Mutations in a minibinder against a Bacillota helix-turn-helix domain

The site on this helix-turn-helix domain from Bacillota posed a mixed chemical problem. A loop exposed backbone groups in need of hydrogen-bond partners, while the adjoining helices presented aliphatic and aromatic side chains among charged and polar ones. A binder had to cover the nonpolar surface and also compensate the polar groups for the water it displaced.

Target sequence: MINIQKLKGKIIEKGLSISELAEKIDINRATLYRKLRGNGENISIKEANLIVKELGLTVEEANSIFFENHVA

Starting minibinder, 91 residues: MSERERAFERTARFFRENLGDEIAEKMIRLYLGLDEDKMEVKEAGKWVSYSVKKILKKHPKYSEEKLILAIVVFILNMPITAAKLVEEILQ

The two are predicted to dock like this:
Amino acid sequence: MINIQKLKGKIIEKGLSISELAEKIDINRATLYRKLRGNGENISIKEANLIVKELGLTVEEANSIFFENHVA
Amino acid sequence: MSERERAFERTARFFRENLGDEIAEKMIRLYLGLDEDKMEVKEAGKWVSYSVKKILKKHPKYSEEKLILAIVVFILNMPITAAKLVEEILQ
């Protein structure tokens, strides 16, 4: 499970909707929405990379959002 | 050779020496973008945890947090940051 609430918080902080984020990273809006509803664990590494770059996430933020629940 | 290429090579060497060629090759493929659309973050997270534990078994004094971050940023295509974390681990 990724940290969905922290990810949504970062999206809002950047002034984006989930739909706008999906458009900017060239991912189908319904697909991104569905993945975020489904705990986000099926987000691919490519999708995570694009989200990190688009939102300008730090190393610590990226780890906390995408990997921390899987590492320990 | 560019700064990114040197950082990549140093970090890849560290992973090969501590994890073996098979695990290091998987990291390199993710770095190169060859497998990144196939691997999900849930699988990658479990694999990062496994790799960190394997390294710590050999080197129990290494920083677990820095090892986690080094692998994470490397597979996210940030080799300069990864190389700096490796340097800090080895100090």

All structures and binding outcomes here were computational predictions, and none was measured.

In the starting model, the binder's loop around Glu36 and Met39, together with the beginning of helix 3, formed backbone hydrogen bonds with target Glu41, Ile43, Ile45 and Lys46. Binder helix 4 lay across target Val59, Asn63 and Phe67. Each trial was made from the best design so far, called the incumbent, and compared with it.

1. A44Y underperformed the starting design in silico by a wide margin and was dropped. Binder Ala44, in helix 3, had rested against target Ile45, and with tyrosine there the complex could not be modelled with confidence. The likely reason was that a phenol ring did not fit the space occupied by a methyl group.

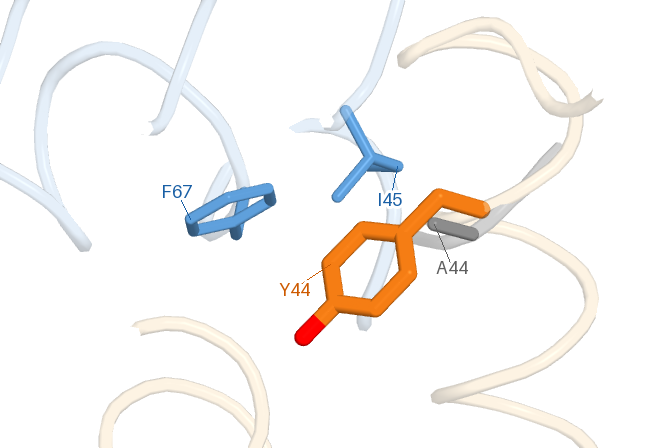
A44Y beside target Ile45 and Phe67, with the old side chain in gray, the new one in orange and target residues in blue. The close-ups each come from a single predicted structure, whose polar contacts are dashed; some don't hold up in repeat predictions, and the text doesn't count them.

2. E36S was predicted to bind more tightly and became the incumbent. In this binder loop, serine kept the backbone hydrogen bonds and packing that glutamate had made with target Ile45 and Lys46, while binder Ser49 lost contact with target Val71. These contacts did not explain the gain, although a short side chain may have been easier to accommodate where the two backbones met.

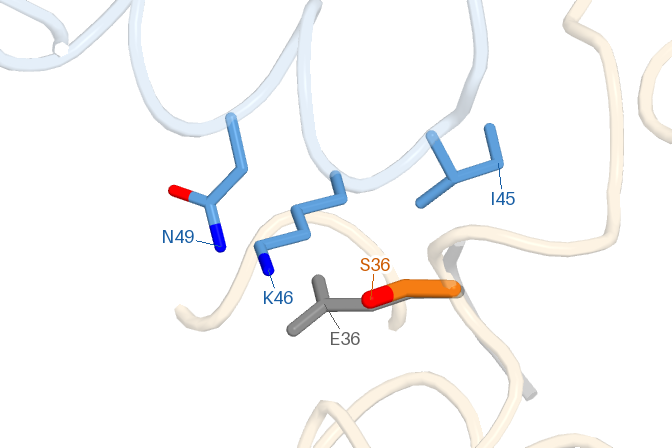
E36S with target Ile45, Lys46 and Asn49.

3. S36Q/D37N/E40K was predicted to bind more weakly and was set aside. Binder Gln36 and Asn37 preserved the loop contacts of their predecessors. Binder Lys40 still met target Asn42 and added Ser44, but brought its positive charge near target Lys35, and the backbone bond from binder Lys42 to target Glu41 disappeared. Repulsion plausibly contributed, though the three mutations were not tested separately.

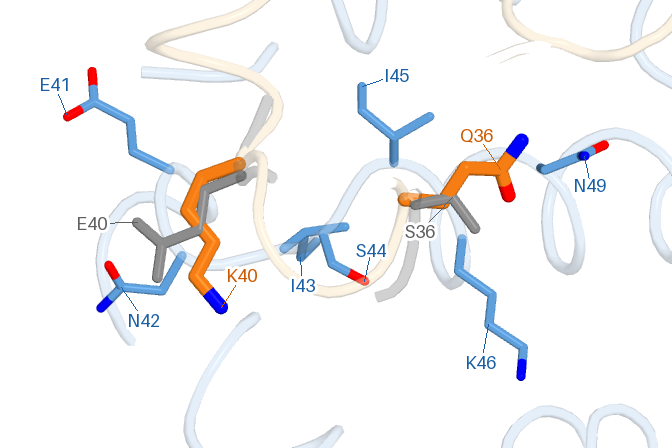
S36Q and E40K along the target stretch from Glu41 to Lys46.

4. K42N performed about as well as the incumbent in silico and was not adopted. Binder Lys42, early in helix 3, had made a salt bridge and a backbone hydrogen bond with target Glu41. Asparagine gave these up and hydrogen-bonded to target His70, while binder Val41 gained contact with target Phe67. One set of interactions apparently compensated for the other.

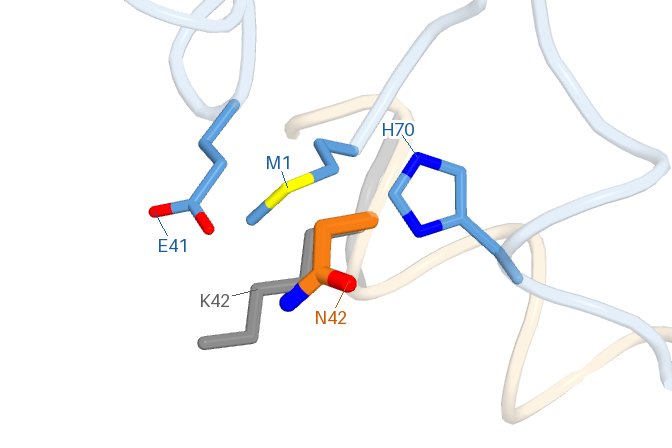
K42N among target Met1, Glu41 and His70.

5. S36R was less likely to bind, by the model, so serine stayed. Arginine lost the backbone hydrogen bonds to target Ile45 and Lys46 and found no lasting partner. Its length, or its positive charge near target Lys46, may have dislodged the loop. New hydrogen bonds elsewhere, from binder Ser49 to target Ala72 and from binder Leu76 to target Asn49, evidently did not make up the loss.

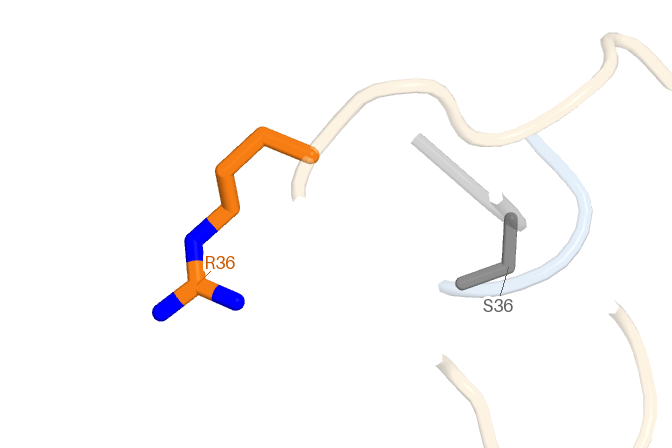
S36R, with the old binder laid onto the new pose and no target residue close enough to draw.

6. M39T/K42N/A44F underperformed in silico and was discarded. Binder Thr39 kept methionine's backbone bond and packing with target Ile45, and binder Asn42 exchanged target Glu41 for the backbone of Met1. Binder Phe44 reached target Phe67 as well as Ile45. Since K42N alone had been neutral, suspicion fell on the branched threonine in the loop or on another large ring at position 44, but neither was isolated.

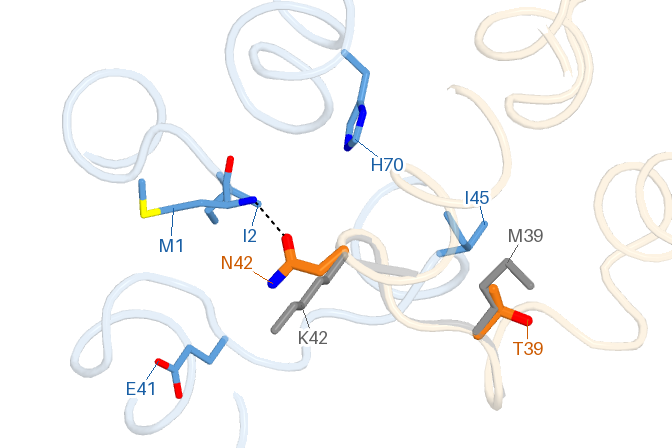
M39T and K42N with target Met1, Ile2, Glu41, Ile45 and His70.

7. S2T left predicted binding essentially unchanged, and the incumbent stood. Neither serine nor threonine at this loop position by the binder's amino terminus engaged the target consistently, so an added methyl group presumably had little to act on.

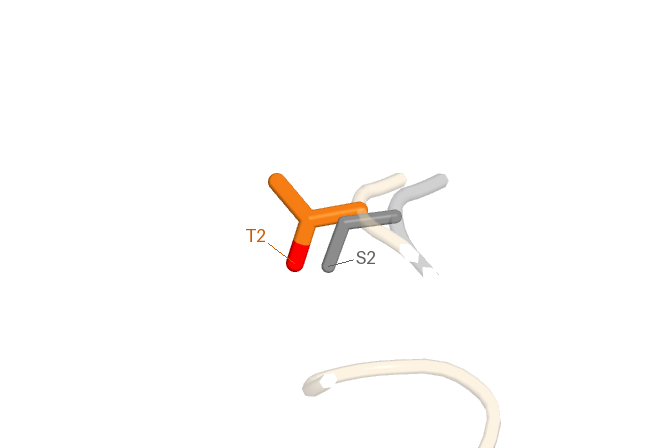
S2T, with no target residue near enough to be shown.

8. With S36Q/K46E/M78E, the binder was predicted to bind more weakly, and the set was rejected. Binder Gln36 retained the contacts with target Ile45 and Lys46, and binder position 46, in helix 3, stayed off the interface. Binder Met78, in a loop, had grazed target Val52 and Val59, which glutamate no longer did. A carboxylate would suit those valines poorly, but glutamine at 36 had also appeared in trial 3, so the cause remained open.

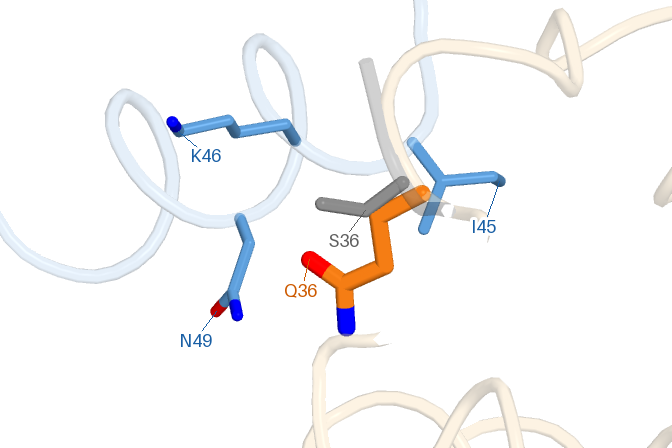
S36Q next to target Ile45, Lys46 and Asn49.

9. V41N/G45T/S49P was far less likely to bind, by the model, and went no further. Binder Val41 had contacted target Ile43 and Phe66, binder Gly45 had lightly brushed target Phe67 and His70, and binder Ser49 had lacked a regular partner. No reliable arrangement of the new complex emerged. Any of these helix 3 mutations could have been responsible: asparagine removed a nonpolar group, threonine added bulk near the target, and proline tends to break helices.

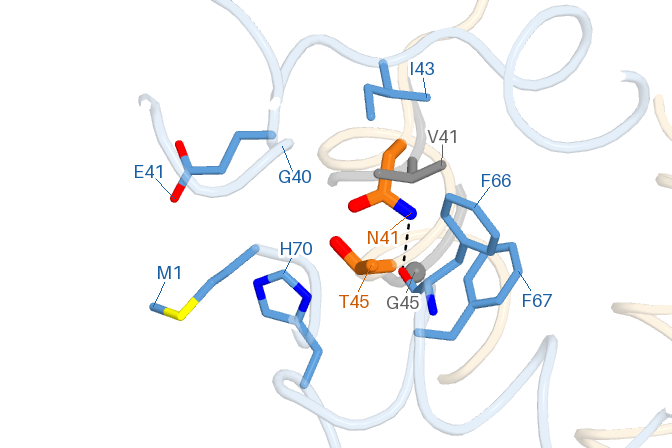
V41N and G45T with target residues including Ile43, Phe66, Phe67 and His70.

10. T81I roughly matched the incumbent in silico and was not retained. In helix 5, isoleucine leaned on target Val59 as threonine had, suggesting that extra hydrophobicity offered little there. Elsewhere, gains with target Phe67 and His70 accompanied the loss of the backbone bond between binder Lys42 and target Glu41.

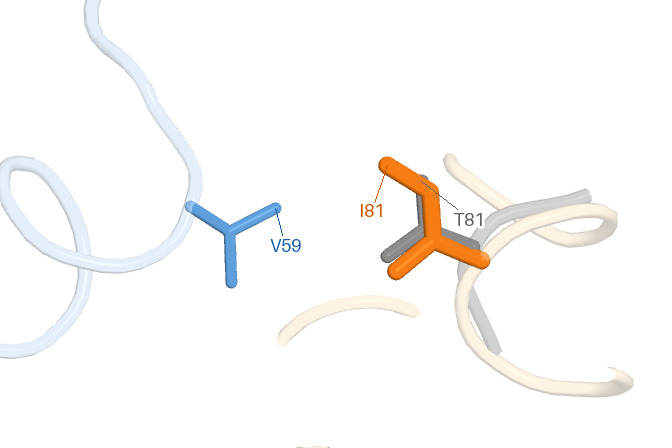
T81I beside target Val59.

11. K42H made no appreciable difference to predicted binding, and lysine remained. Histidine surrendered the salt bridge and backbone bond with target Glu41 and only skimmed target Met1 and His70. Together with trial 4, this suggested that the salt bridge contributed little net benefit, as is common for ion pairs that compete with water.

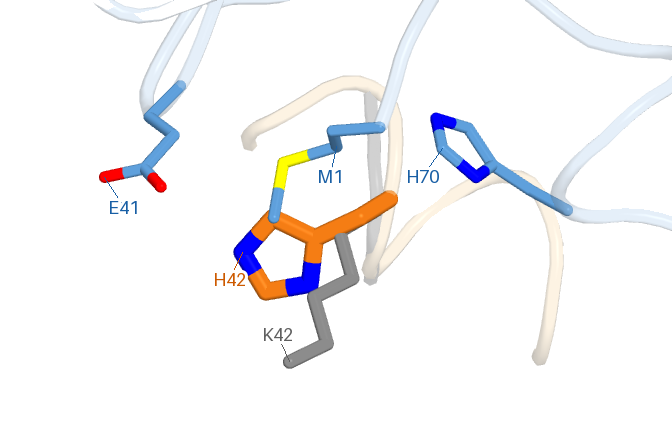
K42H with target Met1, Glu41 and His70.

12. M39Y/S49Y/I68Q was about as likely to bind as the incumbent, by the model, and was not carried forward. Binder Tyr39 kept the backbone bond to target Ile45 but lost the packing, while binder Leu30 gained contact with that residue. Binder Tyr49 reached target Ala72. In helix 4, Gln68 traded isoleucine's contact with target Val71 for hydrogen bonds to target Asn63 and the backbone of Phe67. Gains and losses may have cancelled.

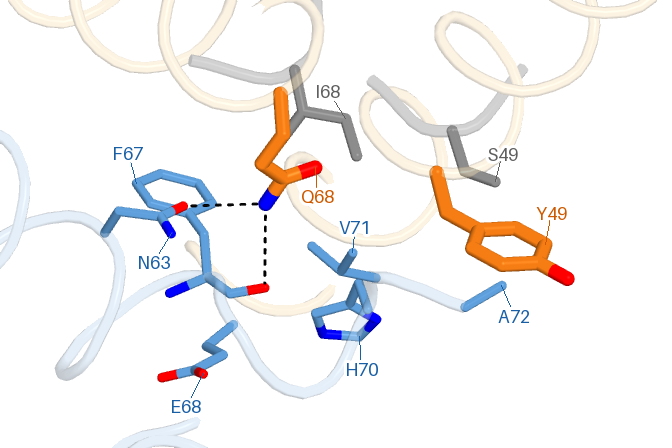
I68Q and S49Y with target residues including Asn63, Phe67, Val71 and Ala72.

13. V73A outperformed the incumbent in silico by a wide margin and replaced it, joining E36S. Alanine in helix 4 still touched target Val59, and the surrounding interface grew: binder Leu69 gained target Glu60, binder Val72 gained target Val59, and binder Val41 gained target Phe67. Removing two methyl groups probably let the helix settle closer to the target. Alanine's greater preference for helices may also have helped.

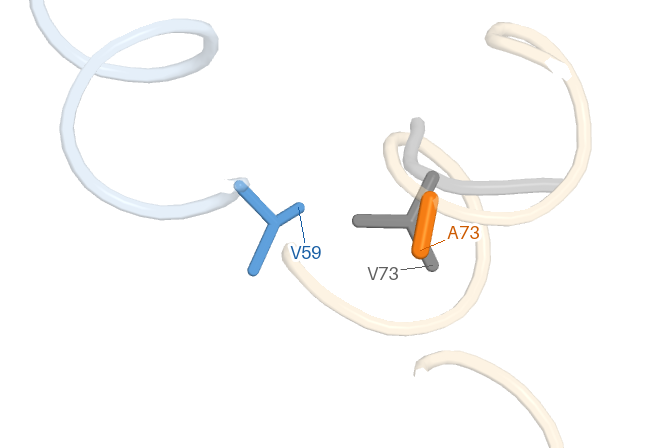
V73A beside target Val59.

14. D37E/E40T/V86L was predicted to bind about as tightly as the new incumbent, which stayed in place. In the binder loop, the longer Glu37 turned aspartate's contact with target Lys46 into a salt bridge, and Thr40 kept the contact with target Asn42. Binder position 86, in helix 5, remained outside the interface. The added ion pair brought no evident advantage in this combination.

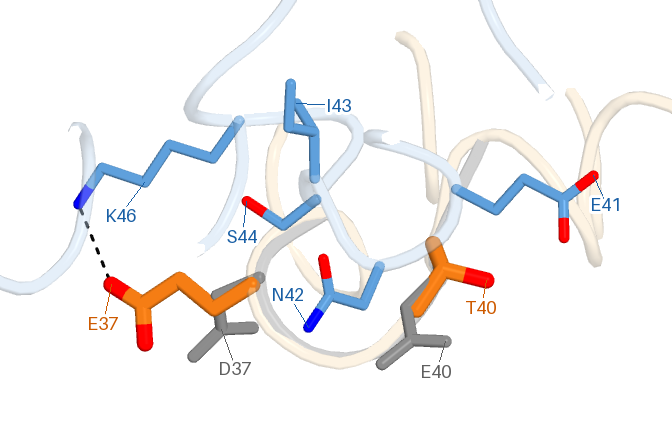
E40T and D37E with target Glu41, Asn42, Ile43, Ser44 and Lys46.

15. E40N/V41Q/S49I underperformed in silico and was abandoned. Binder Asn40 still met target Asn42, and binder Ile49 gained target Val71. Binder Gln41 kept the backbone bond to target Ile43 but lost valine's packing with target Glu41, Ile43, Phe66 and Phe67, instead touching Ile2 and hydrogen-bonding to Gly40 and His70. Binder Lys42 also lost its backbone bond to target Glu41. Leaving the hydrophobic cluster was the likeliest cost, although V41Q was not tested alone.

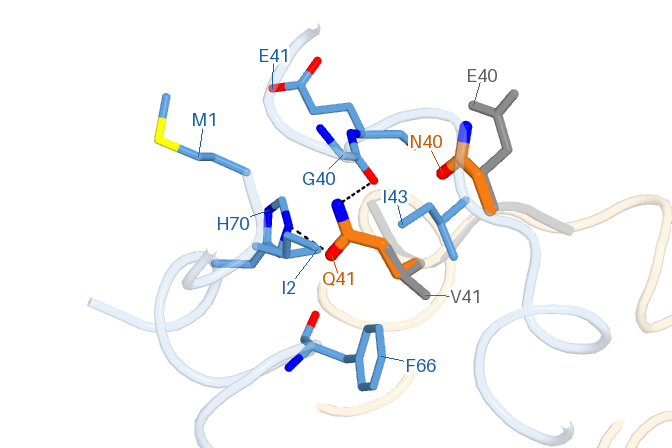
V41Q and E40N with target residues including Ile2, Gly40, Ile43, Phe66 and His70.

16. L69Q was predicted to bind more weakly, so leucine was kept. From helix 4, binder Leu69 had spanned target Val59, Glu60 and Asn63, whereas glutamine held only Val59. Although two of those neighbors were polar, leucine probably fitted against their carbon atoms better than a flexible amide that was costly to dehydrate.

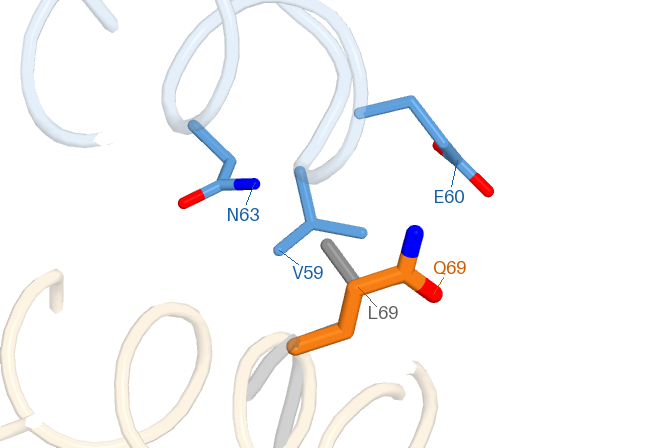
L69Q facing target Val59, Glu60 and Asn63.

17. A44G came out about level with the incumbent in silico and was not taken up. Alanine's contact with target Ile45 dwindled to a faint approach to Ile45 and Phe67, while binder Lys42 and Ser49 picked up target His70 and Val71, respectively. The methyl group seemed dispensable, so this helix 3 position tolerated shrinking more readily than it had tolerated tyrosine.

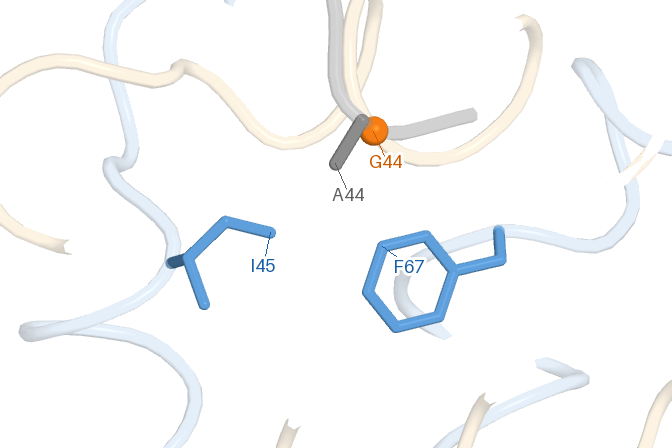
A44G with target Ile45 and Phe67.

18. E40S/A44G/V48I was more likely to bind, by the model, and became the incumbent. Binder Ser40 maintained the loop's contact with target Asn42, and binder Gly44 again only brushed target Ile45 and Phe67. One turn along helix 3, Ile48 reached target Phe67, where valine had made no consistent contact. That extra nonpolar reach was a plausible explanation. A44G alone had been neutral, but the effects of E40S, V48I and any cooperation with glycine could not be separated.

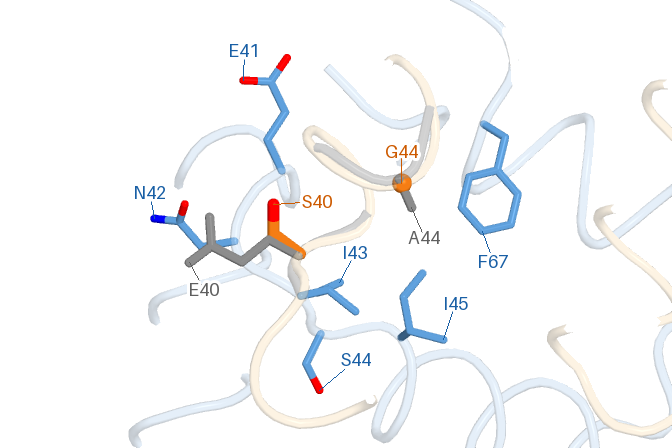
E40S and A44G with target Glu41 through Ile45 and Phe67.

The best design overall was the variant from trial 18, which carried E36S/E40S/A44G/V48I/V73A. It far outperformed the starting design in silico, and its interface was predicted with confidence.

Final sequence: MSERERAFERTARFFRENLGDEIAEKMIRLYLGLDSDKMSVKEGGKWISYSVKKILKKHPKYSEEKLILAIVAFILNMPITAAKLVEEILQ

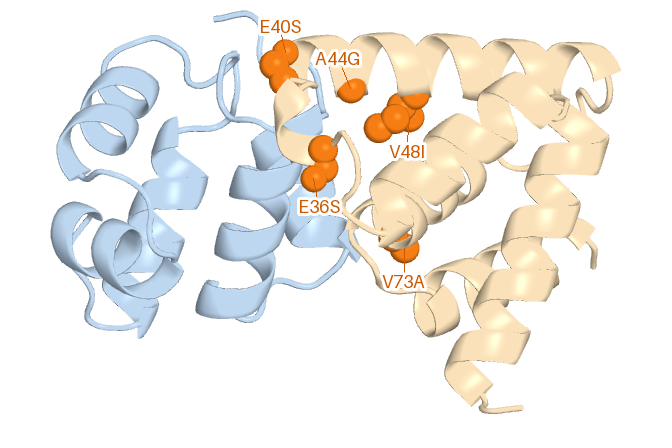
The whole final complex, with the target in pale blue, the binder in pale orange and the side chains that differ from the start as orange spheres.

The predictions favored a binder that combined backbone pairing with close nonpolar packing. Binder positions 36, 39, 41 and 42 supplied backbone hydrogen bonds to target Glu41, Ile43, Ile45 and Lys46, with a small serine preferred at 36. Binder Val41 covered target Ile43, Phe66 and Phe67, and binder Ile48 and Val72 also met Phe67. Around target Val59, the model preferred leucine at binder position 69 and a compact alanine at 73. Binder position 42 accepted other polar side chains, and position 81 took threonine or isoleucine.

The predictions argued against long side chains at binder position 36, aromatic bulk at 44 and glutamine at 69. Less certainly, because the mutations came in groups, they also disfavored polar amides at 41, lysine at 40, glutamate at 78 and proline within helix 3. Overall, they rewarded side chains sized to fit this surface more than they rewarded salt bridges or extra side-chain hydrogen bonds.